Side-chain preferences of a minibinder against a YlbF family regulator

A tyrosine, offering both an aromatic face and a hydroxyl group, marks the site studied here on a YlbF family regulator. It lies on a helical surface where a histidine and several arginines mix with hydrophobic and acidic side chains. The binder is a 64-residue miniprotein. All structures and binding effects described here are predicted by computation, and none is measured.

The target sequence is: MDVKVVLSSEEIIRGLKHYRRIAKQDLLRAPETDDPEAFRQHAEARRGVYAELSQLAEVKSPDEVAEEALRVYKDLPFVTGSERPEHTEIKGRENALENFFLMIGLEPRVRREARSMRPSLAGAGGPSGAQGDDAAGGLEAG

The starting binder sequence is: MSEELRERLRRVIRAIKERLPEYADSLDEIERSPEYINIWLAGVNFLPKRLRRELEEIAREIRR

The predicted pose of the binder on its target:
């Protein structure tokens, strides 16, 4: 199934520039938040994704950029906590990719299907929650 | 874009800057390029709903 993007490469790059600037400004806000280091790490992860997508948009078609973003999204593990830096980084990357999908008008059904393919790191600190994540967030139960 | 709509945008942006001064530069950018208001809104996760709705209304009126 092909993804259809109506934005041009230039429109994608300009939109990503706006997202990148906002994430940079998040670094200025971090001291006002409950967890400044986590807030900063989330913003830095978003900046990284936006930069990668922007670079890709310089040399690939909009459809190809969207397909790569979906591939990366499908490879992102689910995380249910934010107590470790790597969990926050994954959540930041997830948020940036979902913001990108919103920008290009990706149908929610396509995003939800991709989300269901993601590997699981399982629940709050328990290894027993890792196996066969048919349960919680991966279900198609509406 | 009409003068009235520009003034509304200017006033809403000022109100947002008072609450979120850290975002002044990106808010100045969307004031100059209002077609990016919805991208700005998606990038900011904690804007009060009233201010979010005001920007959404302005963006809708600009696009027609």
């Amino acid at each position: 199934m092909d993804v259809k993007v109506v934005l041009s490469s230039e429109e994608i790059i300009r939109g990503l520039k706006h997202y990148r600037r906002i994430a940079k400004q998040d670094l200025l806000r971090a001291p006002e938040t409950d967890d400044p280091e986590a807030f900063r790490q989330h913003a830095e992860a978003r900046r990284g994704v936006y930069a990668e997508l922007s670079q890709l948009a310089e040399v690939k078609s909009p459809d190809e950029v969207a397909e790569e973003a979906l591939r990366v999204y499908k490879d992102l593990p689910f995380v249910t906590g934010s107590e470790r830096p790597e969990h926050t980084e994954i959540k930041g990357r997830e948020n940036a990719l979902e913001n990108f999908f919103l920008m290009i008008g990706l149908e929610p059904r396509v995003r939800r299907e991709a989300r269901s393919m993601r590997p699981s790191l399982a629940g709050a600190g328990g290894p027993s929650g890792a196996q066969g994540d048919d349960a919680a967030g991966g279900l198609e139960a509406g | 874009m009409s003068e009235e709509l520009r003034e509304r945008l200017r006033r809403v942006i000022r109100a947002i800057k008072e609450r979120l001064p850290e975002y002044a530069d990106s808010l100045d950018e969307i004031e100059r390029s209002p077609e990016y208001i919805n991208i700005w809104l998606a990038g900011v996760n904690f804007l009060p709903k009233r201010l979010r709705r005001e920007l959404e209304e302005i963006a809708r009126e600009i696009r027609r």

In the starting model that tyrosine, target Y19, meets I39 and A42 of the binder's third helix, while binder W40 rests against target I22. From the binder's second helix, S26 and E29 face target R21. Binder loops supply the rest: L20, E22, Y23 and F46 gather around target R29, and Y36 reaches target R14 and H18. Each step makes one swap in the working design, meaning the best-ranked sequence up to that point, and is judged against it.

The swap Y23->L is likely to be highly detrimental to binding, relative to the starting design. From its loop, binder Y23 lies against target I22, Q25, D26 and R29 and forms a hydrogen bond with D26. Leucine stays hydrophobic but has neither the ring nor the hydroxyl, and the variant cannot be placed reliably on the target. Either loss could be responsible.

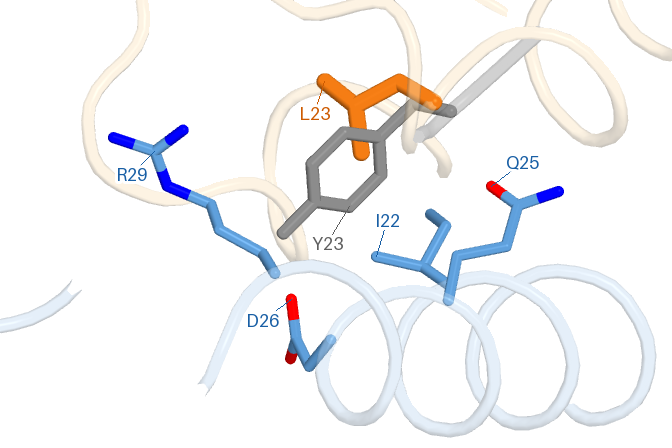
Y23->L laid onto the earlier design's pose, with the old side chain in gray, the new one in orange and target I22, Q25, D26 and R29 in blue. These views use one predicted model apiece and draw its polar contacts as dashes; the text follows the consensus of the predictions, so the two can differ.

Scoring of G43->Q against the target places it below the working design in predicted binding. G43, in the binder's third helix, only grazes target Y19, I22, R46 and N99. With glutamine there is no dependable model of the complex, which suggests that the helix passes too close to the target to accommodate a long side chain.

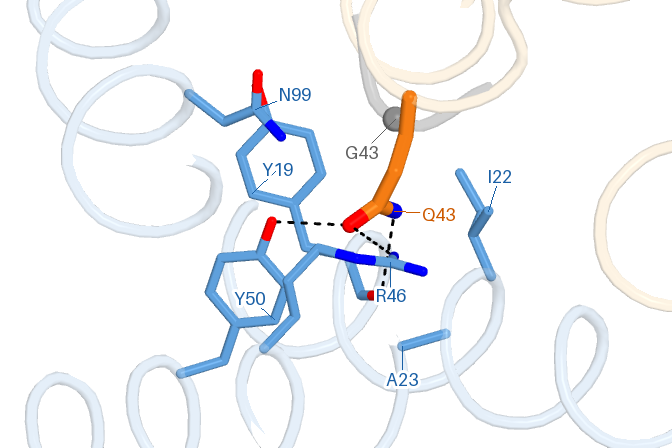
G43->Q shown with target Y19, I22, R46 and N99.

Compared with the working design, Y36->G is predicted to reduce affinity sharply. This binder loop tyrosine hydrogen bonds to target R14 and leans on both R14 and H18. Glycine leaves no side chain to engage either one and may also loosen the loop; the binder's position becomes uncertain.

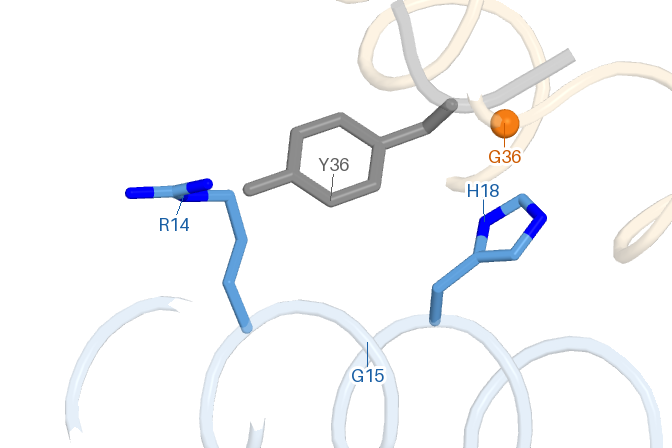
Y36->G beside target R14, G15 and H18.

Y23->H is likely to be very damaging to binding relative to the working design. Histidine keeps an aromatic ring and can form hydrogen bonds, yet no convincing bound arrangement emerges. Being shorter than tyrosine, it may be unable to reach target D26 while also lying along target Q25 and R29.

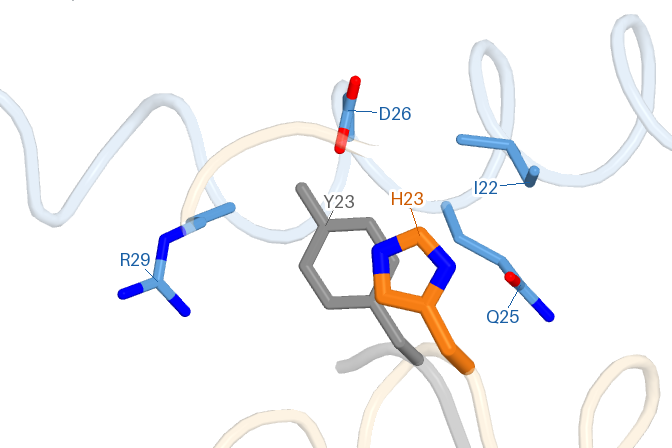
Y23->H among target I22, Q25, D26 and R29.

The prediction for G43->L places it below the working design. A hydrophobic side chain might seem suited to the neighborhood of target Y19 and I22, which the glycine just brushes, but the leucine variant has no well-defined placement. Since polar glutamine also loses ground, bulk is a more plausible cause than polarity.

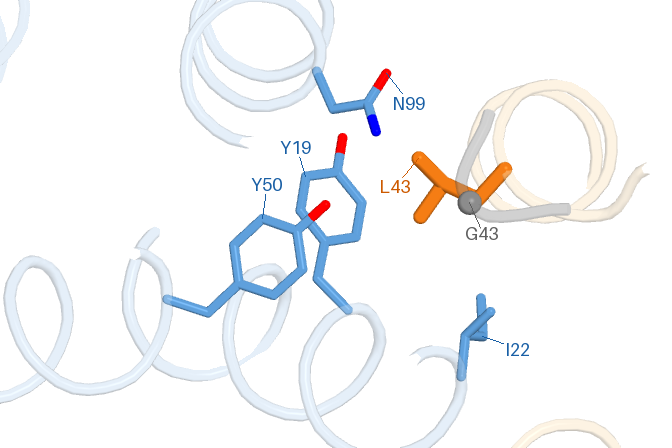
G43->L with target Y19, I22, Y50 and N99.

G43->T is expected to lower affinity compared with the working design. Threonine is smaller than glutamine or leucine, but it branches next to the backbone, just where the binder helix approaches target Y19 and I22. The complex is again uncertain, so crowding remains an inference.

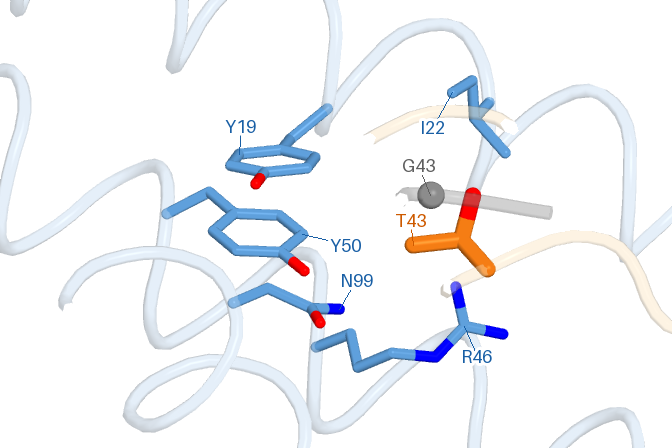
G43->T near target Y19, I22, R46 and N99.

Relative to the working design, Y23->Q is likely to be strongly unfavorable for binding. Glutamine could in principle donate a hydrogen bond to target D26 as the tyrosine does, but it yields no trustworthy pose. A flexible amide is probably a poor substitute for a broad, rigid ring against target I22, Q25 and R29.

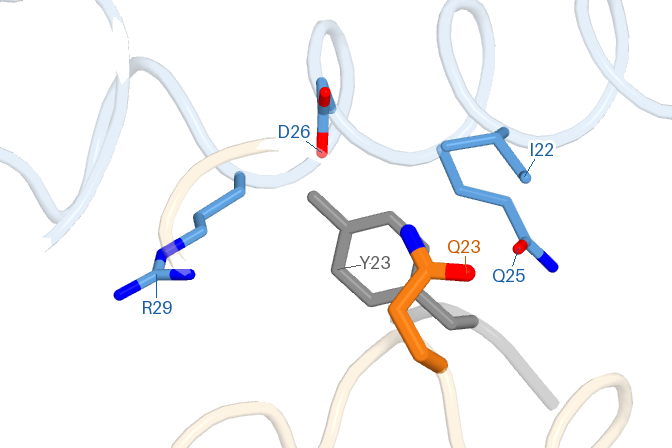
Y23->Q shown with target I22, Q25, D26 and R29.

Scoring of A42->S puts its predicted binding far above that of the working design. In the binder's third helix, alanine makes only a nonpolar contact with target Y19, whereas serine forms a hydrogen bond to it. The gain plausibly comes from giving the tyrosine a polar partner while adding very little volume. S42 is carried forward.

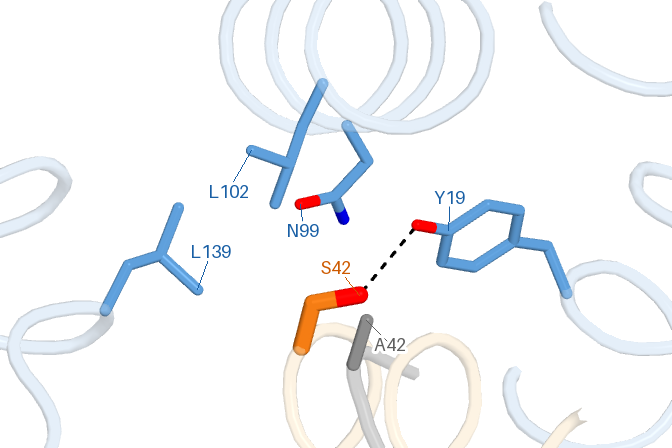
A42->S beside target Y19, N99 and L102.

S26->E, compared with the updated working design, is predicted to reduce affinity. Binder S26, in the second helix, touches target R21 and hydrogen bonds to target Q25. Glutamate still touches R21 but bonds to and rests against target H18, while binder E29 loses its own contact with that histidine. The new bond apparently does not repay the loss of the Q25 bond and the disturbance to E29.

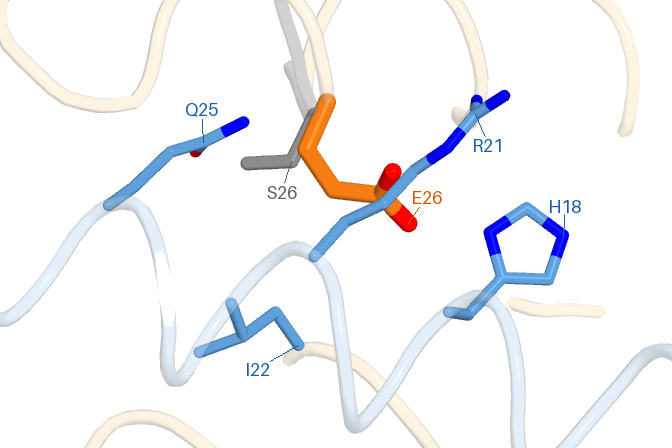
S26->E with target H18, R21, I22 and Q25.

S42->N is likely to be detrimental to binding relative to the working design. Asparagine trades the hydrogen bond to target Y19 for simple contact with Y19 and L102 and a backbone hydrogen bond with target N99. Elsewhere, binder I39 meets target H18, binder V44 meets target I22, and binder N45 bonds to target N95. That these additions do not compensate suggests that serine's compact bond to Y19 is particularly valuable.

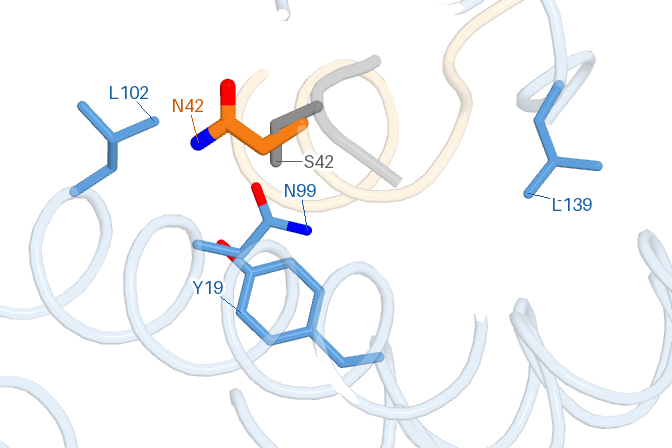
S42->N near target Y19, N99 and L102.

The computed ranking places V44->I above the working design. Both valine and isoleucine at this binder loop position only skim target I22, so the local contacts do not explain the gain. Farther away, binder F46 picks up target T33, and binder E29 loses its salt bridge to target R21. I44 joins S42 in the working design.

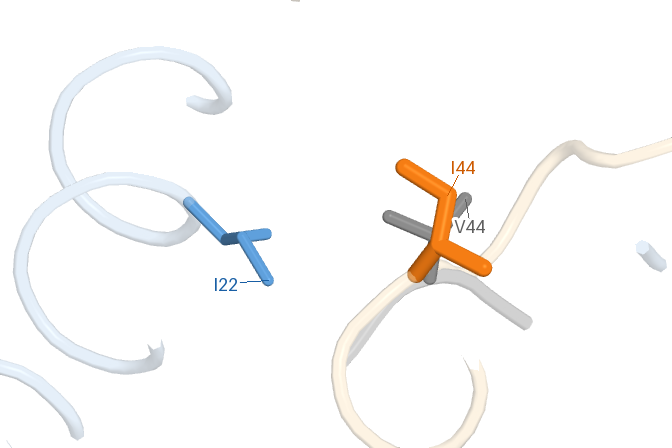
V44->I next to target I22.

Compared with the working design, S26->N is predicted to weaken affinity greatly. Serine sits against target R21 while bonding to target Q25, and with asparagine the binder no longer settles into a reliable pose. Together with the glutamate result, this suggests that polarity is not enough and that the position suits a short hydroxyl side chain.

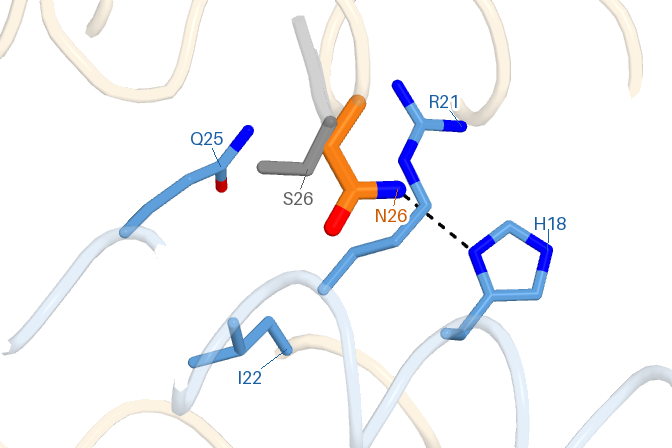
S26->N among target H18, R21, I22 and Q25.

E29->Y is likely to be highly detrimental to binding relative to the working design. At this stage binder E29, in the second helix, rests on target H18. Tyrosine contacts both H18 and target R21, while binder F46 parts from target T33. These changes hardly account for so large a drop, though removing a negative charge near the target's arginines may contribute.

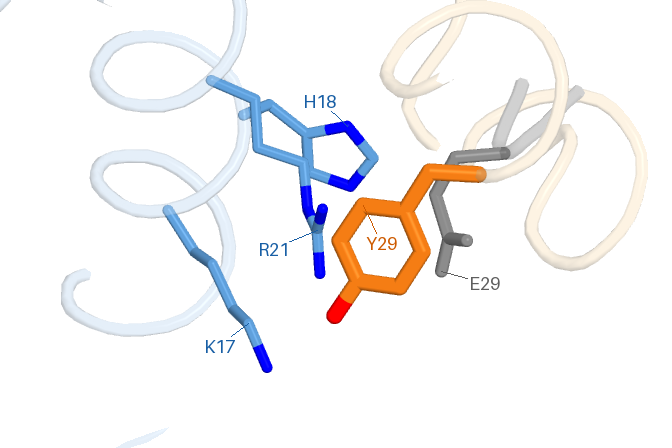
E29->Y beside target K17, H18 and R21.

Scoring of Y23->T leaves it far below the working design in predicted binding. Threonine retains a hydroxyl but holds it close to the backbone, probably too far from target D26, and offers little surface to target Q25 and R29. As with the other replacements of this tyrosine, the bound arrangement is unresolved.

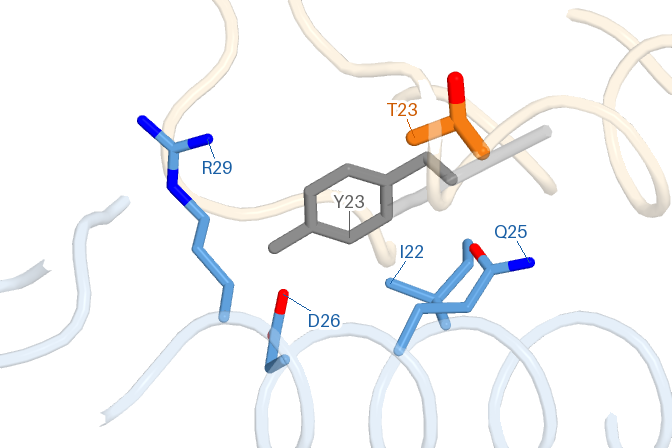
Y23->T with target I22, Q25, D26 and R29.

F46->T is predicted to enhance affinity over the working design. The binder loop phenylalanine touches target R29, T33 and F39, of which threonine keeps only F39. Meanwhile binder L20 returns to target R29, binder E29 recovers its salt bridge with target R21, and binder S42 gains a backbone hydrogen bond with target N99. The smaller residue may let the rest of the interface seat more closely. T46 is kept.

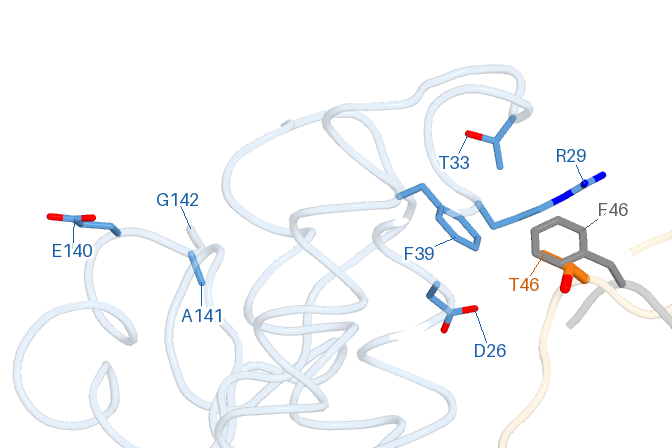
F46->T near target D26, R29, T33 and F39.

Y36->D is likely to be about neutral for binding, relative to the working design. Aspartate replaces the tyrosine's hydrogen bond to target R14 with a salt bridge, and it both touches and bonds to target H18. Binder I39 gains contact with target G15 and H18, and binder S42 with target Y19. These interactions seem to offset the missing ring, but with no clear advantage the working design retains Y36.

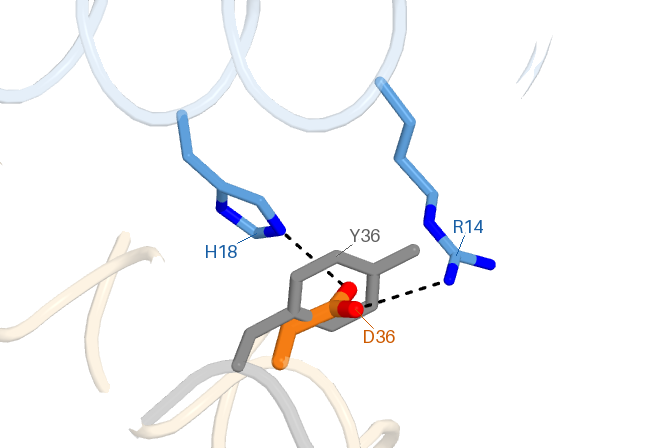
Y36->D beside target R14 and H18.

The prediction for Y36->R places it far below the working design. Where tyrosine bonds to target R14 and lies against target H18, arginine would bring one positive charge up to another. No reliable complex is obtained, but repulsion is a reasonable reading given that aspartate is tolerated.

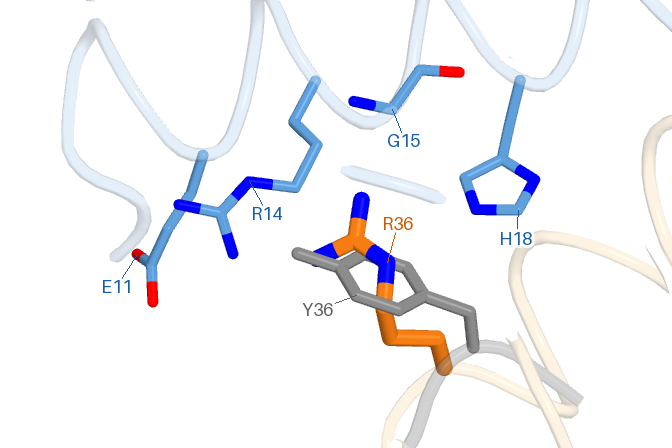
Y36->R with target E11, R14, G15 and H18.

G43->W, compared with the working design, is expected to reduce affinity severely. The largest side chain now occupies the spot where glycine lightly meets target Y19, I22 and N99, and the binder cannot be positioned with any certainty. This agrees with the view that the helix has no room to spare here.

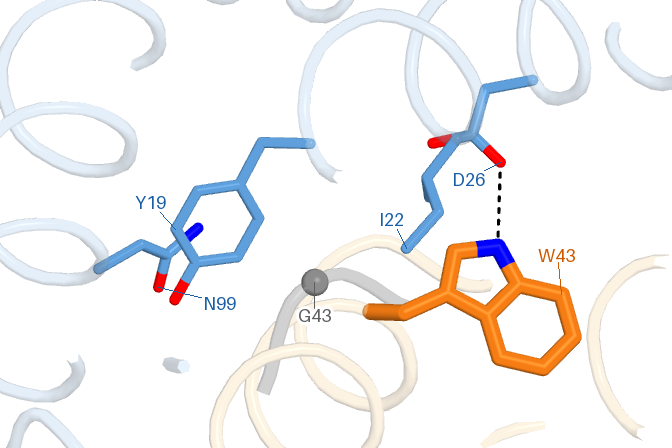
G43->W among target Y19, I22, D26 and N99.

W40->F is likely to be beneficial for binding, relative to the working design. Either ring reaches from the binder's third helix to target I22. With phenylalanine, binder D25 and S26 gain backbone hydrogen bonds with target Q25 and binder I39 meets target G15, while target R21 loses its contact with binder S26 and its salt bridge with binder E29. The smaller ring may permit a favorable shift toward Q25, and F40 is retained.

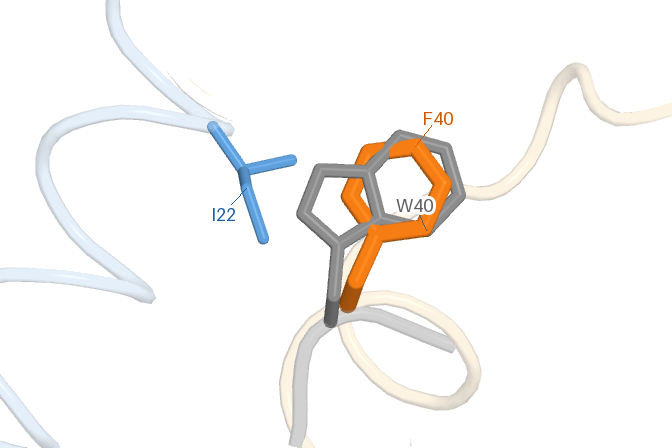
W40->F next to target I22.

The best design of the series is therefore W40->F + A42->S + V44->I + F46->T. Its predicted binding ranks far above that of the start, and its interface is modelled with confidence.

Its sequence is: MSEELRERLRRVIRAIKERLPEYADSLDEIERSPEYINIFLSGINTLPKRLRRELEEIAREIRR

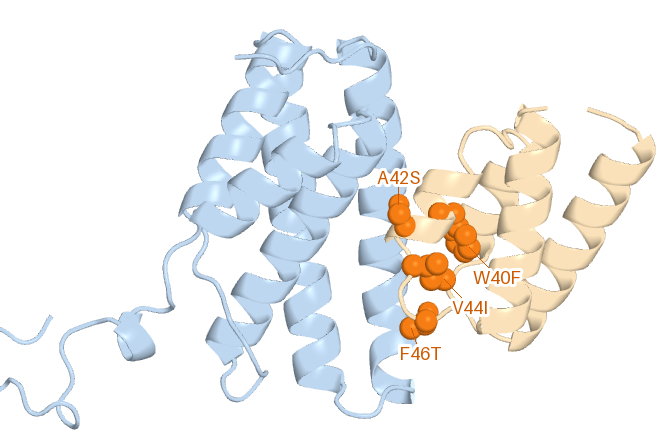
The whole final complex, with the target in pale blue, the binder in pale orange and the side chains that differ from the start as orange spheres.

Taken together, the predictions favor a binder whose third helix presents small residues around target Y19. Serine at binder position 42 hydrogen bonds to that tyrosine and gives the largest single improvement, and glycine at 43 is preferred to every replacement tried. Hydrophobic residues flank them: binder I39 covers target G15, H18, Y19 and M103, and phenylalanine at binder position 40 is favored over tryptophan against target I22. In the following binder loop, isoleucine is preferred to valine at 44 and threonine to phenylalanine at 46.

On the more polar part of the site, the predictions favor tyrosine at binder position 23, bonded to target D26 and lying along target Q25 and R29, and serine at binder position 26, bonded to target Q25. Binder L20 and E22 also engage target R29, the latter through a salt bridge, although neither is varied here. Glutamate is preferred to tyrosine at binder position 29, and binder position 36 calls for a partner for target R14 and H18, with tyrosine and aspartate serving about equally. The binder changes predicted to cost affinity, and so to be avoided, are added bulk at 43, longer polar side chains at 26 or 42, loss of the tyrosine at 23, and glycine or arginine at 36.